# Swapping side chains on a minibinder for a Budvicia aquatica protein

The starting design was a helical minibinder of 73 residues, set against the strands of a C-type lysozyme inhibitor domain-containing protein from Budvicia aquatica.

Target sequence: MKKILLGFMLCFLSPFVGANDKVIFECVLKAHNEKITLTRNDQVIYVSYSTPEEAKMEEGGRYISLVLGSDLIQQAILGNTSQGFSMYTLKFQSDEMATPHYIDYEWNEGKYSASYYAMNEKADRVNSSDCLPQTIKADGILLSSGIDGVPEMQ

Starting design: MLEEVIKFLVKQKLEEAKKKGFTSSEFGDLIIEEFKKWHKREHGEPKNIKKYLDDPWFAYVVGRALYLLMLHQ

Predicted complex (target, then binder):
């Protein structure tokens, strides 16, 4: 009974990526209707990806872990509301990624948009997809102060 | 340095992009291509491009931001 109860509690107390994590940014990409979610748990930033098919599977999809202070992650805020626009941009690359990937989130005269992309060695944007605008969810910090502990764009 | 080059390129392309109704992302792509051309003219083959375009992300996002700024002036 105690061993079963302890194992059962460990299942309930086990941390899950995305569970109990604060969601910073989320959208559905037009390409393949893939959902991306940016979350933070303590000093780790998670980027999660799932297609509709993967979302039907227990533990479907994949994620990238970015340890603040260790992995490549940089951000910038450009513009401000008094100028009629504001834009947040995030660059990240874990050891598992061949190149950096990027998330842009823009406010322009009351309209929100966002996109996800990579860049190749020829400086071309590749694998880019816009978010479906109605699916964009973003923490207010992105256009005000950015993610705490993430270094600024150099 | 790099920002000043991007600002120069943005000013050169602003009116055409404005007439064509470019989104900020389309304009950012244009600025990347114009920067590659500028770099080739000024410094030759791509081996030197890393000094001025270490991360094309910078040129892209700054180009986008400058476009939006100039459209709102």

All structures and outcomes here are predictions from a structural model, and none was verified by measurement.

The binder's third helix made most of the contacts. Its W57 nestled among target residues including T89, K91 and Y102, its R64 formed salt bridges with the target's D104 and E106, and its far end gathered around the target's F85. Helix 2 lay alongside, reaching the target's E106 and the stretch from K122 to R125.

Each candidate below carried one swap and was compared with the baseline, meaning the best design up to that point.

## Y60E

The binder's Y60, on helix 3, rested against the target's Y117, M119 and R125 and hydrogen-bonded to R125. The Y60E variant was predicted to be an equally effective binder. Glutamate kept the Y117 contact and formed a salt bridge with R125, perhaps offsetting lost packing and an approach to the target's negatively charged D104. Tyrosine stayed.

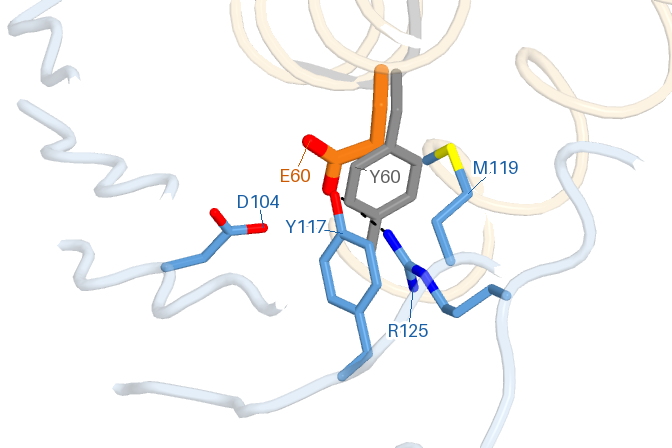
Y60E near the target's D104, Y117, M119 and R125, with the old side chain gray, the new one orange and target residues blue. In every panel, a dashed line is a polar contact in that particular model; the text counts only contacts that most of the models share.

## Y60A

The next swap cut the same tyrosine, with its ties to Y117, M119 and R125, down to a methyl group. Following Y60A, the binder was expected to hold the target less tightly. Alanine made no lasting contact, and the binder's W57 lost touch with the target's Q74. Position 60 apparently needed enough length to reach across, and the swap was dropped.

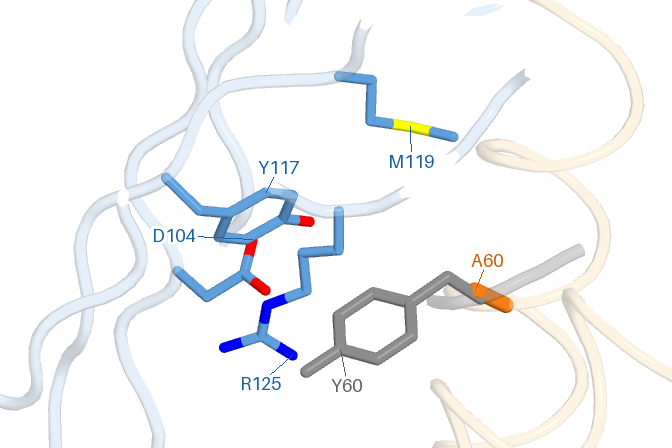
Y60A beside the target's D104, Y117, M119 and R125.

## F58K

On helix 3, F58 leaned on M153, near the end of the target chain. After F58K, the modelled complex was more stable, and this candidate became the baseline. Lysine kept the M153 contact and added a hydrogen bond to the backbone of the target's Q154. Its hydrocarbon stem and charged tip can serve both roles, though a new bond need not be the cause of a gain.

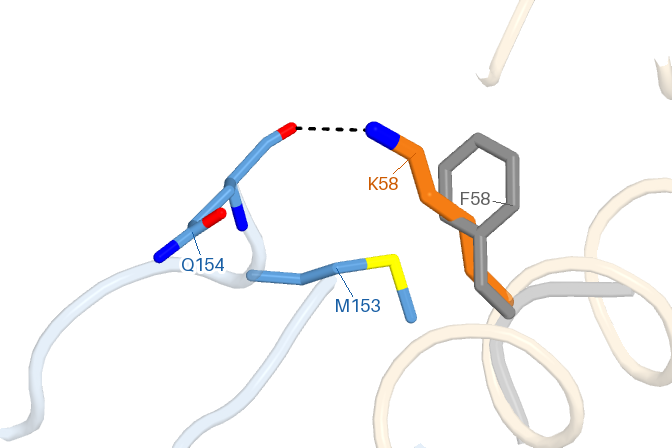
F58K with the target's M153 and Q154.

## K13Y

K13, on the binder's first helix, had no sustained contact with the target. With K13Y in place, predicted binding was about the same as for the baseline. Tyrosine made no steady contact either, which probably explains the tie, although the binder's V61 lost its contact with the target's M153. The baseline was unchanged.

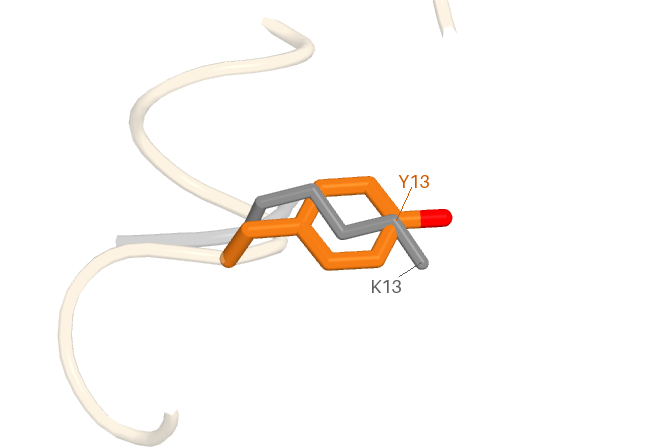
K13Y, with no target residue near enough to draw.

## L53T

The binder's L53, early in helix 3, only grazed the target's A123. Once L53T was introduced, the computed interaction remained much as it was. Threonine brushed the target's K91 and Y102 instead, and the binder's V61 again parted from M153. Neither side chain seemed to contribute much here, and leucine was retained.

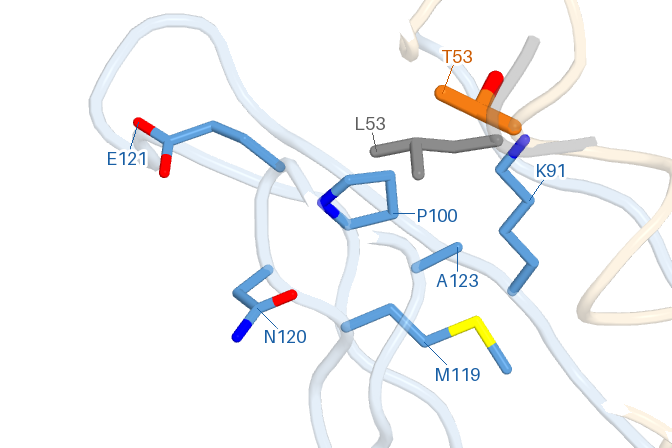
L53T amid the target's K91, P100, M119, N120, E121 and A123.

## Y60F

In this baseline, the binder's Y60 lay against the target's Y117 and R125 and hydrogen-bonded to the latter. According to the model, Y60F likely had no effect on binding. Phenylalanine lacked the hydrogen bond but packed against Y117, M119 and R125. Taken with glutamate and alanine, this suggested that reaching Y117 and R125 mattered more than any particular bond. The swap was not kept.

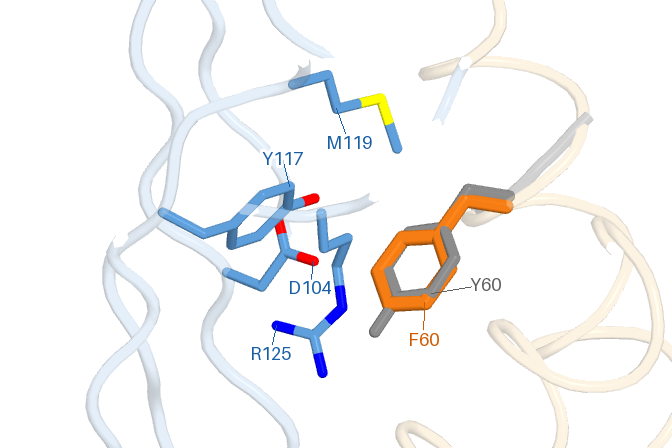
Y60F alongside the target's D104, Y117, M119 and R125.

## K36Y

From helix 2, K36 hydrogen-bonded to the target's K122 backbone, touched A123 and formed a salt bridge with D124. The K36Y variant was predicted to bind about as well as the baseline. Tyrosine held none of those contacts, but the binder's E33 also no longer sat close to D124. Relief of that repulsion may have balanced the losses. Lysine remained.

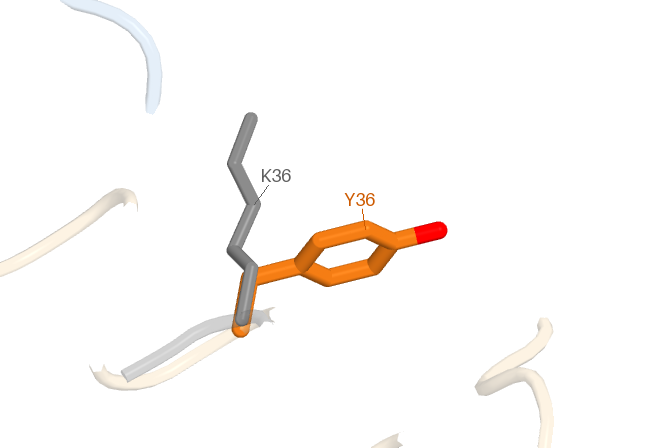
K36Y, with the old binder laid onto the new pose and no target residue close enough to draw.

## K58V

The binder's K58 touched the target's M153 and bonded to the Q154 backbone. Following K58V, the binder was expected to grip about as tightly as before. Valine kept only the M153 contact, so the hydrogen bond looked dispensable and was an unlikely sole explanation for lysine's earlier gain. K58 stayed in the baseline.

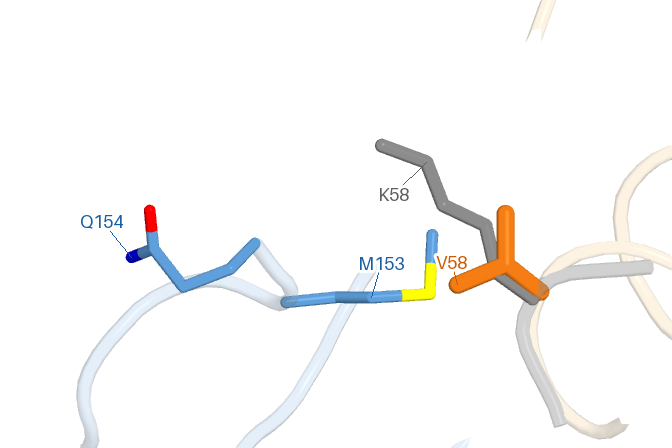
K58V next to the target's M153 and Q154.

## I32L

I32, on the binder's second helix, sat against the target's A123. After I32L, the complex was computed to be more stable, and the swap was carried forward. Leucine only skimmed the target's M119, A123 and R125, while the binder's K36 gained a hydrogen bond to the A123 backbone. Leucine branches farther from the main chain and generally suits helices better than isoleucine, so it may have let helix 2 settle more comfortably.

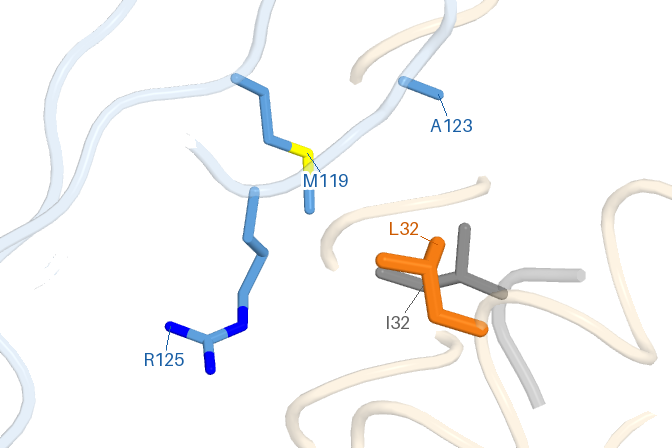
I32L facing the target's M119, A123 and R125.

## L68F

Late in helix 3, L68 contacted the target's F85 and E106. With L68F in place, modelled binding roughly matched the baseline. The ring met the target's F85 and N108, but the binder's S24 lost its hydrogen bond to E106, and its H72 let go of the target's G84. The extra bulk seemed merely to trade contacts, and leucine stayed.

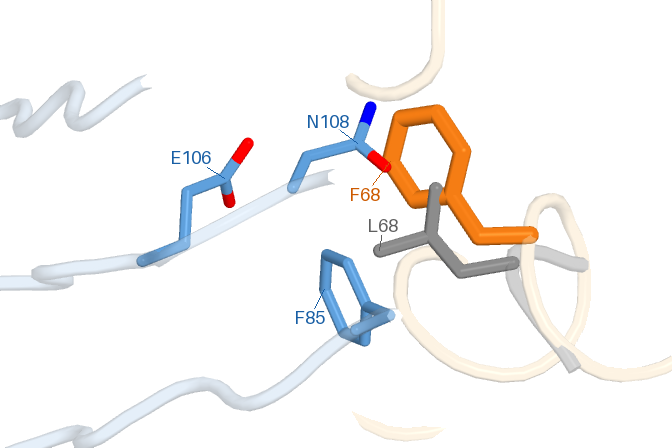
L68F with the target's F85, E106 and N108.

## H72N

Near the binder's end, H72 hydrogen-bonded to the target's N108, E109 and G84 backbone, and pressed against G84, F85 and E109. Once H72N was made, the predicted interaction was essentially unaltered. Asparagine gave up some packing but preserved those hydrogen bonds, suggesting that a smaller polar group could do the job. Histidine was retained.

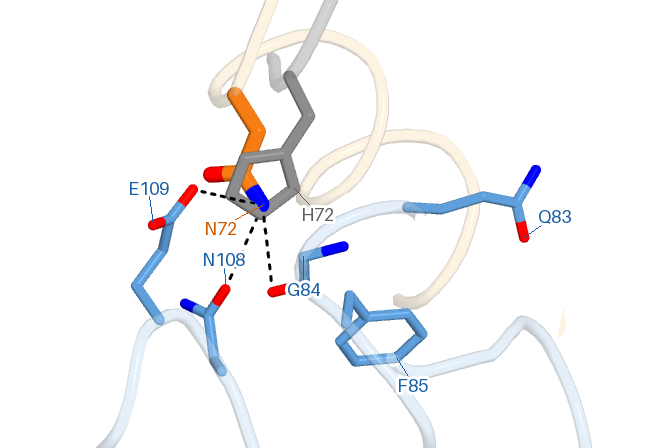
H72N among the target's Q83, G84, F85, N108 and E109.

## V62R

V62, on helix 3, made only glancing contact with the target's L78. The model indicated that V62R likely left binding unchanged. Arginine just brushed the target's L78, M153 and Q154, so this spot probably had spare room but no partner for the charge. The baseline stood.

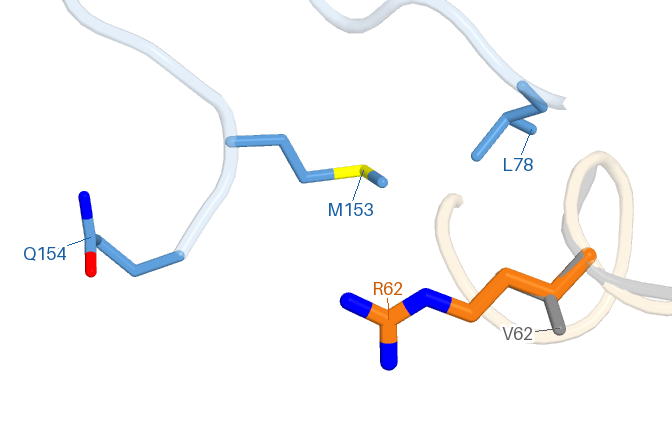
V62R near the target's L78, M153 and Q154.

## V61K

The neighbouring V61 was tucked against the target's L78 and T89. The V61K variant was predicted to be a weaker binder and was set aside. Lysine turned toward the target's M87 and formed salt bridges with D104 and E106. Meanwhile, the binder's W57 exchanged its hydrogen bond to T89 for one to Y117, and its S24 lost its bond to E106. The new charge pairs apparently could not repay the disruption of a snug, largely nonpolar fit.

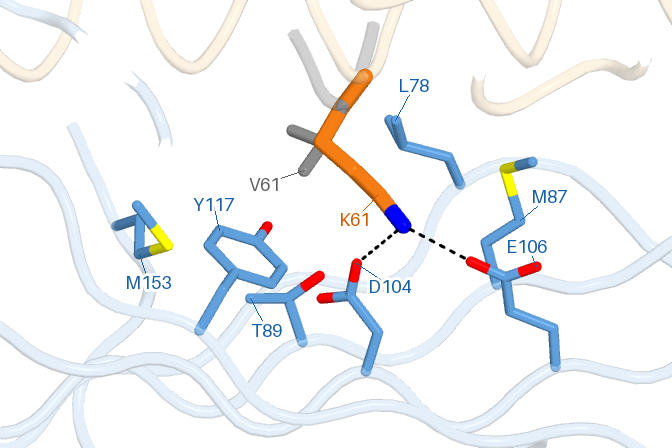
V61K surrounded by the target's L78, M87, T89, D104, E106, Y117 and M153.

## L69K

The binder's L69, toward the end of helix 3, rested on the target's Q83 and F85. Following L69K, the binder was expected to hold on about as tightly as the baseline. Lysine lost Q83 but kept F85, plausibly because its hydrocarbon stem could stand in for leucine. The swap was not adopted.

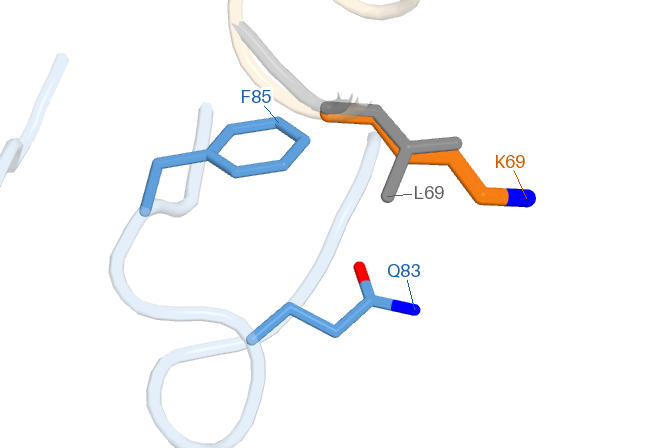
L69K beside the target's Q83 and F85.

## A65R

The small A65, on helix 3, fitted against the target's L78 and F85. After A65R, the modelled complex was less stable. Arginine kept both contacts, reached the target's G79 and hydrogen-bonded to Q83. However, the binder's S24 and L68 both lost E106, and its L69 lost Q83. The long side chain probably crowded the binder out of its seat, and alanine stayed.

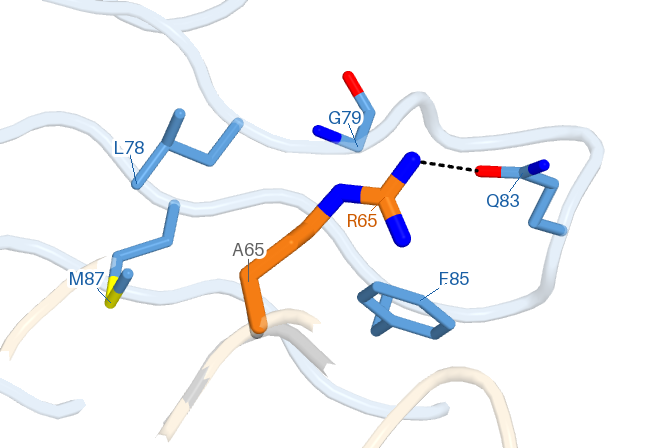
A65R with the target's L78, G79, Q83, F85 and M87.

## P56A

P56, in the early part of helix 3, touched the target's A123 in this baseline. With P56A in place, predicted binding was stronger, and the candidate became the baseline. Alanine lay against the target's M119 instead, and the gain came despite the binder's K50 approaching the like-charged K91 of the target. Alanine restores the backbone hydrogen-bond donor that proline lacks, so a more regular helix beside W57 is one possible explanation.

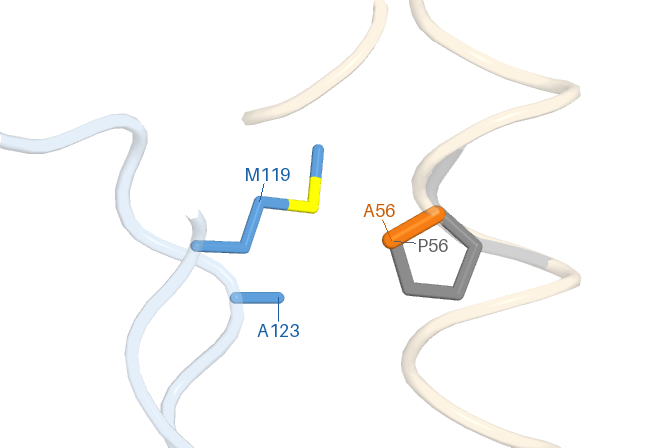
P56A near the target's M119 and A123.

## K58Y

The binder's K58 still contacted the target's M153 and the Q154 backbone. Once K58Y was introduced, the computed interaction held about level, so lysine remained. Like valine, tyrosine kept only the M153 contact. So had the original phenylalanine, and the contacts did not explain why it had fared worse than lysine.

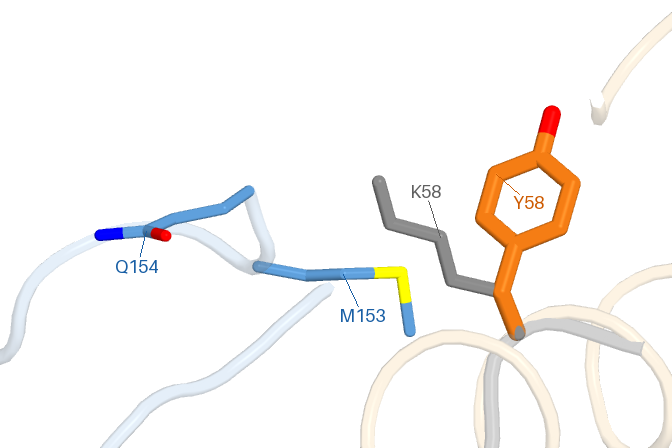
K58Y alongside the target's M153 and Q154.

## The final design: I32L/P56A/F58K

The best design overall carried I32L/P56A/F58K. It was predicted to bind far better than the start, and its interface was modelled with confidence.

Final design: MLEEVIKFLVKQKLEEAKKKGFTSSEFGDLILEEFKKWHKREHGEPKNIKKYLDDAWKAYVVGRALYLLMLHQ

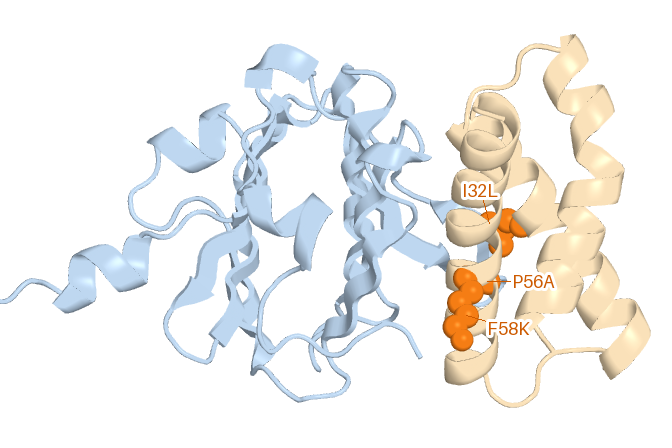
The whole final complex, with the target pale blue, the binder pale orange and the side chains of I32L/P56A/F58K as orange spheres.

## What this target wants from a binder

The predictions favored a helix lying close along the target's strands. The binder's W57 sat among the target's Q74, T89, K91, Y102 and M153, while its R64 paired with the acidic D104 and E106. Both looked central, though neither was swapped. Binder position 60 needed a side chain able to reach the target's Y117 and R125: tyrosine, phenylalanine and glutamate all served, whereas alanine fell short.

Around that core, the model preferred alanine to proline at binder position 56 and leucine to isoleucine at 32, both resting on the target's M119 in the final complex. At 58 it preferred lysine to phenylalanine, with valine and tyrosine about as good as lysine. Positions 68 and 69 accepted alternatives that still met the target's F85, and 72 accepted another hydrogen-bonding residue. Positions 13, 36, 53 and 62 tolerated the one swap tried at each.

Finally, the predictions favored compact, nonpolar residues at binder positions 61 and 65, facing the target's L78. The long, positively charged side chains tried there are the ones to avoid, since each made new bonds of its own, cost other binder residues theirs, and weakened predicted binding.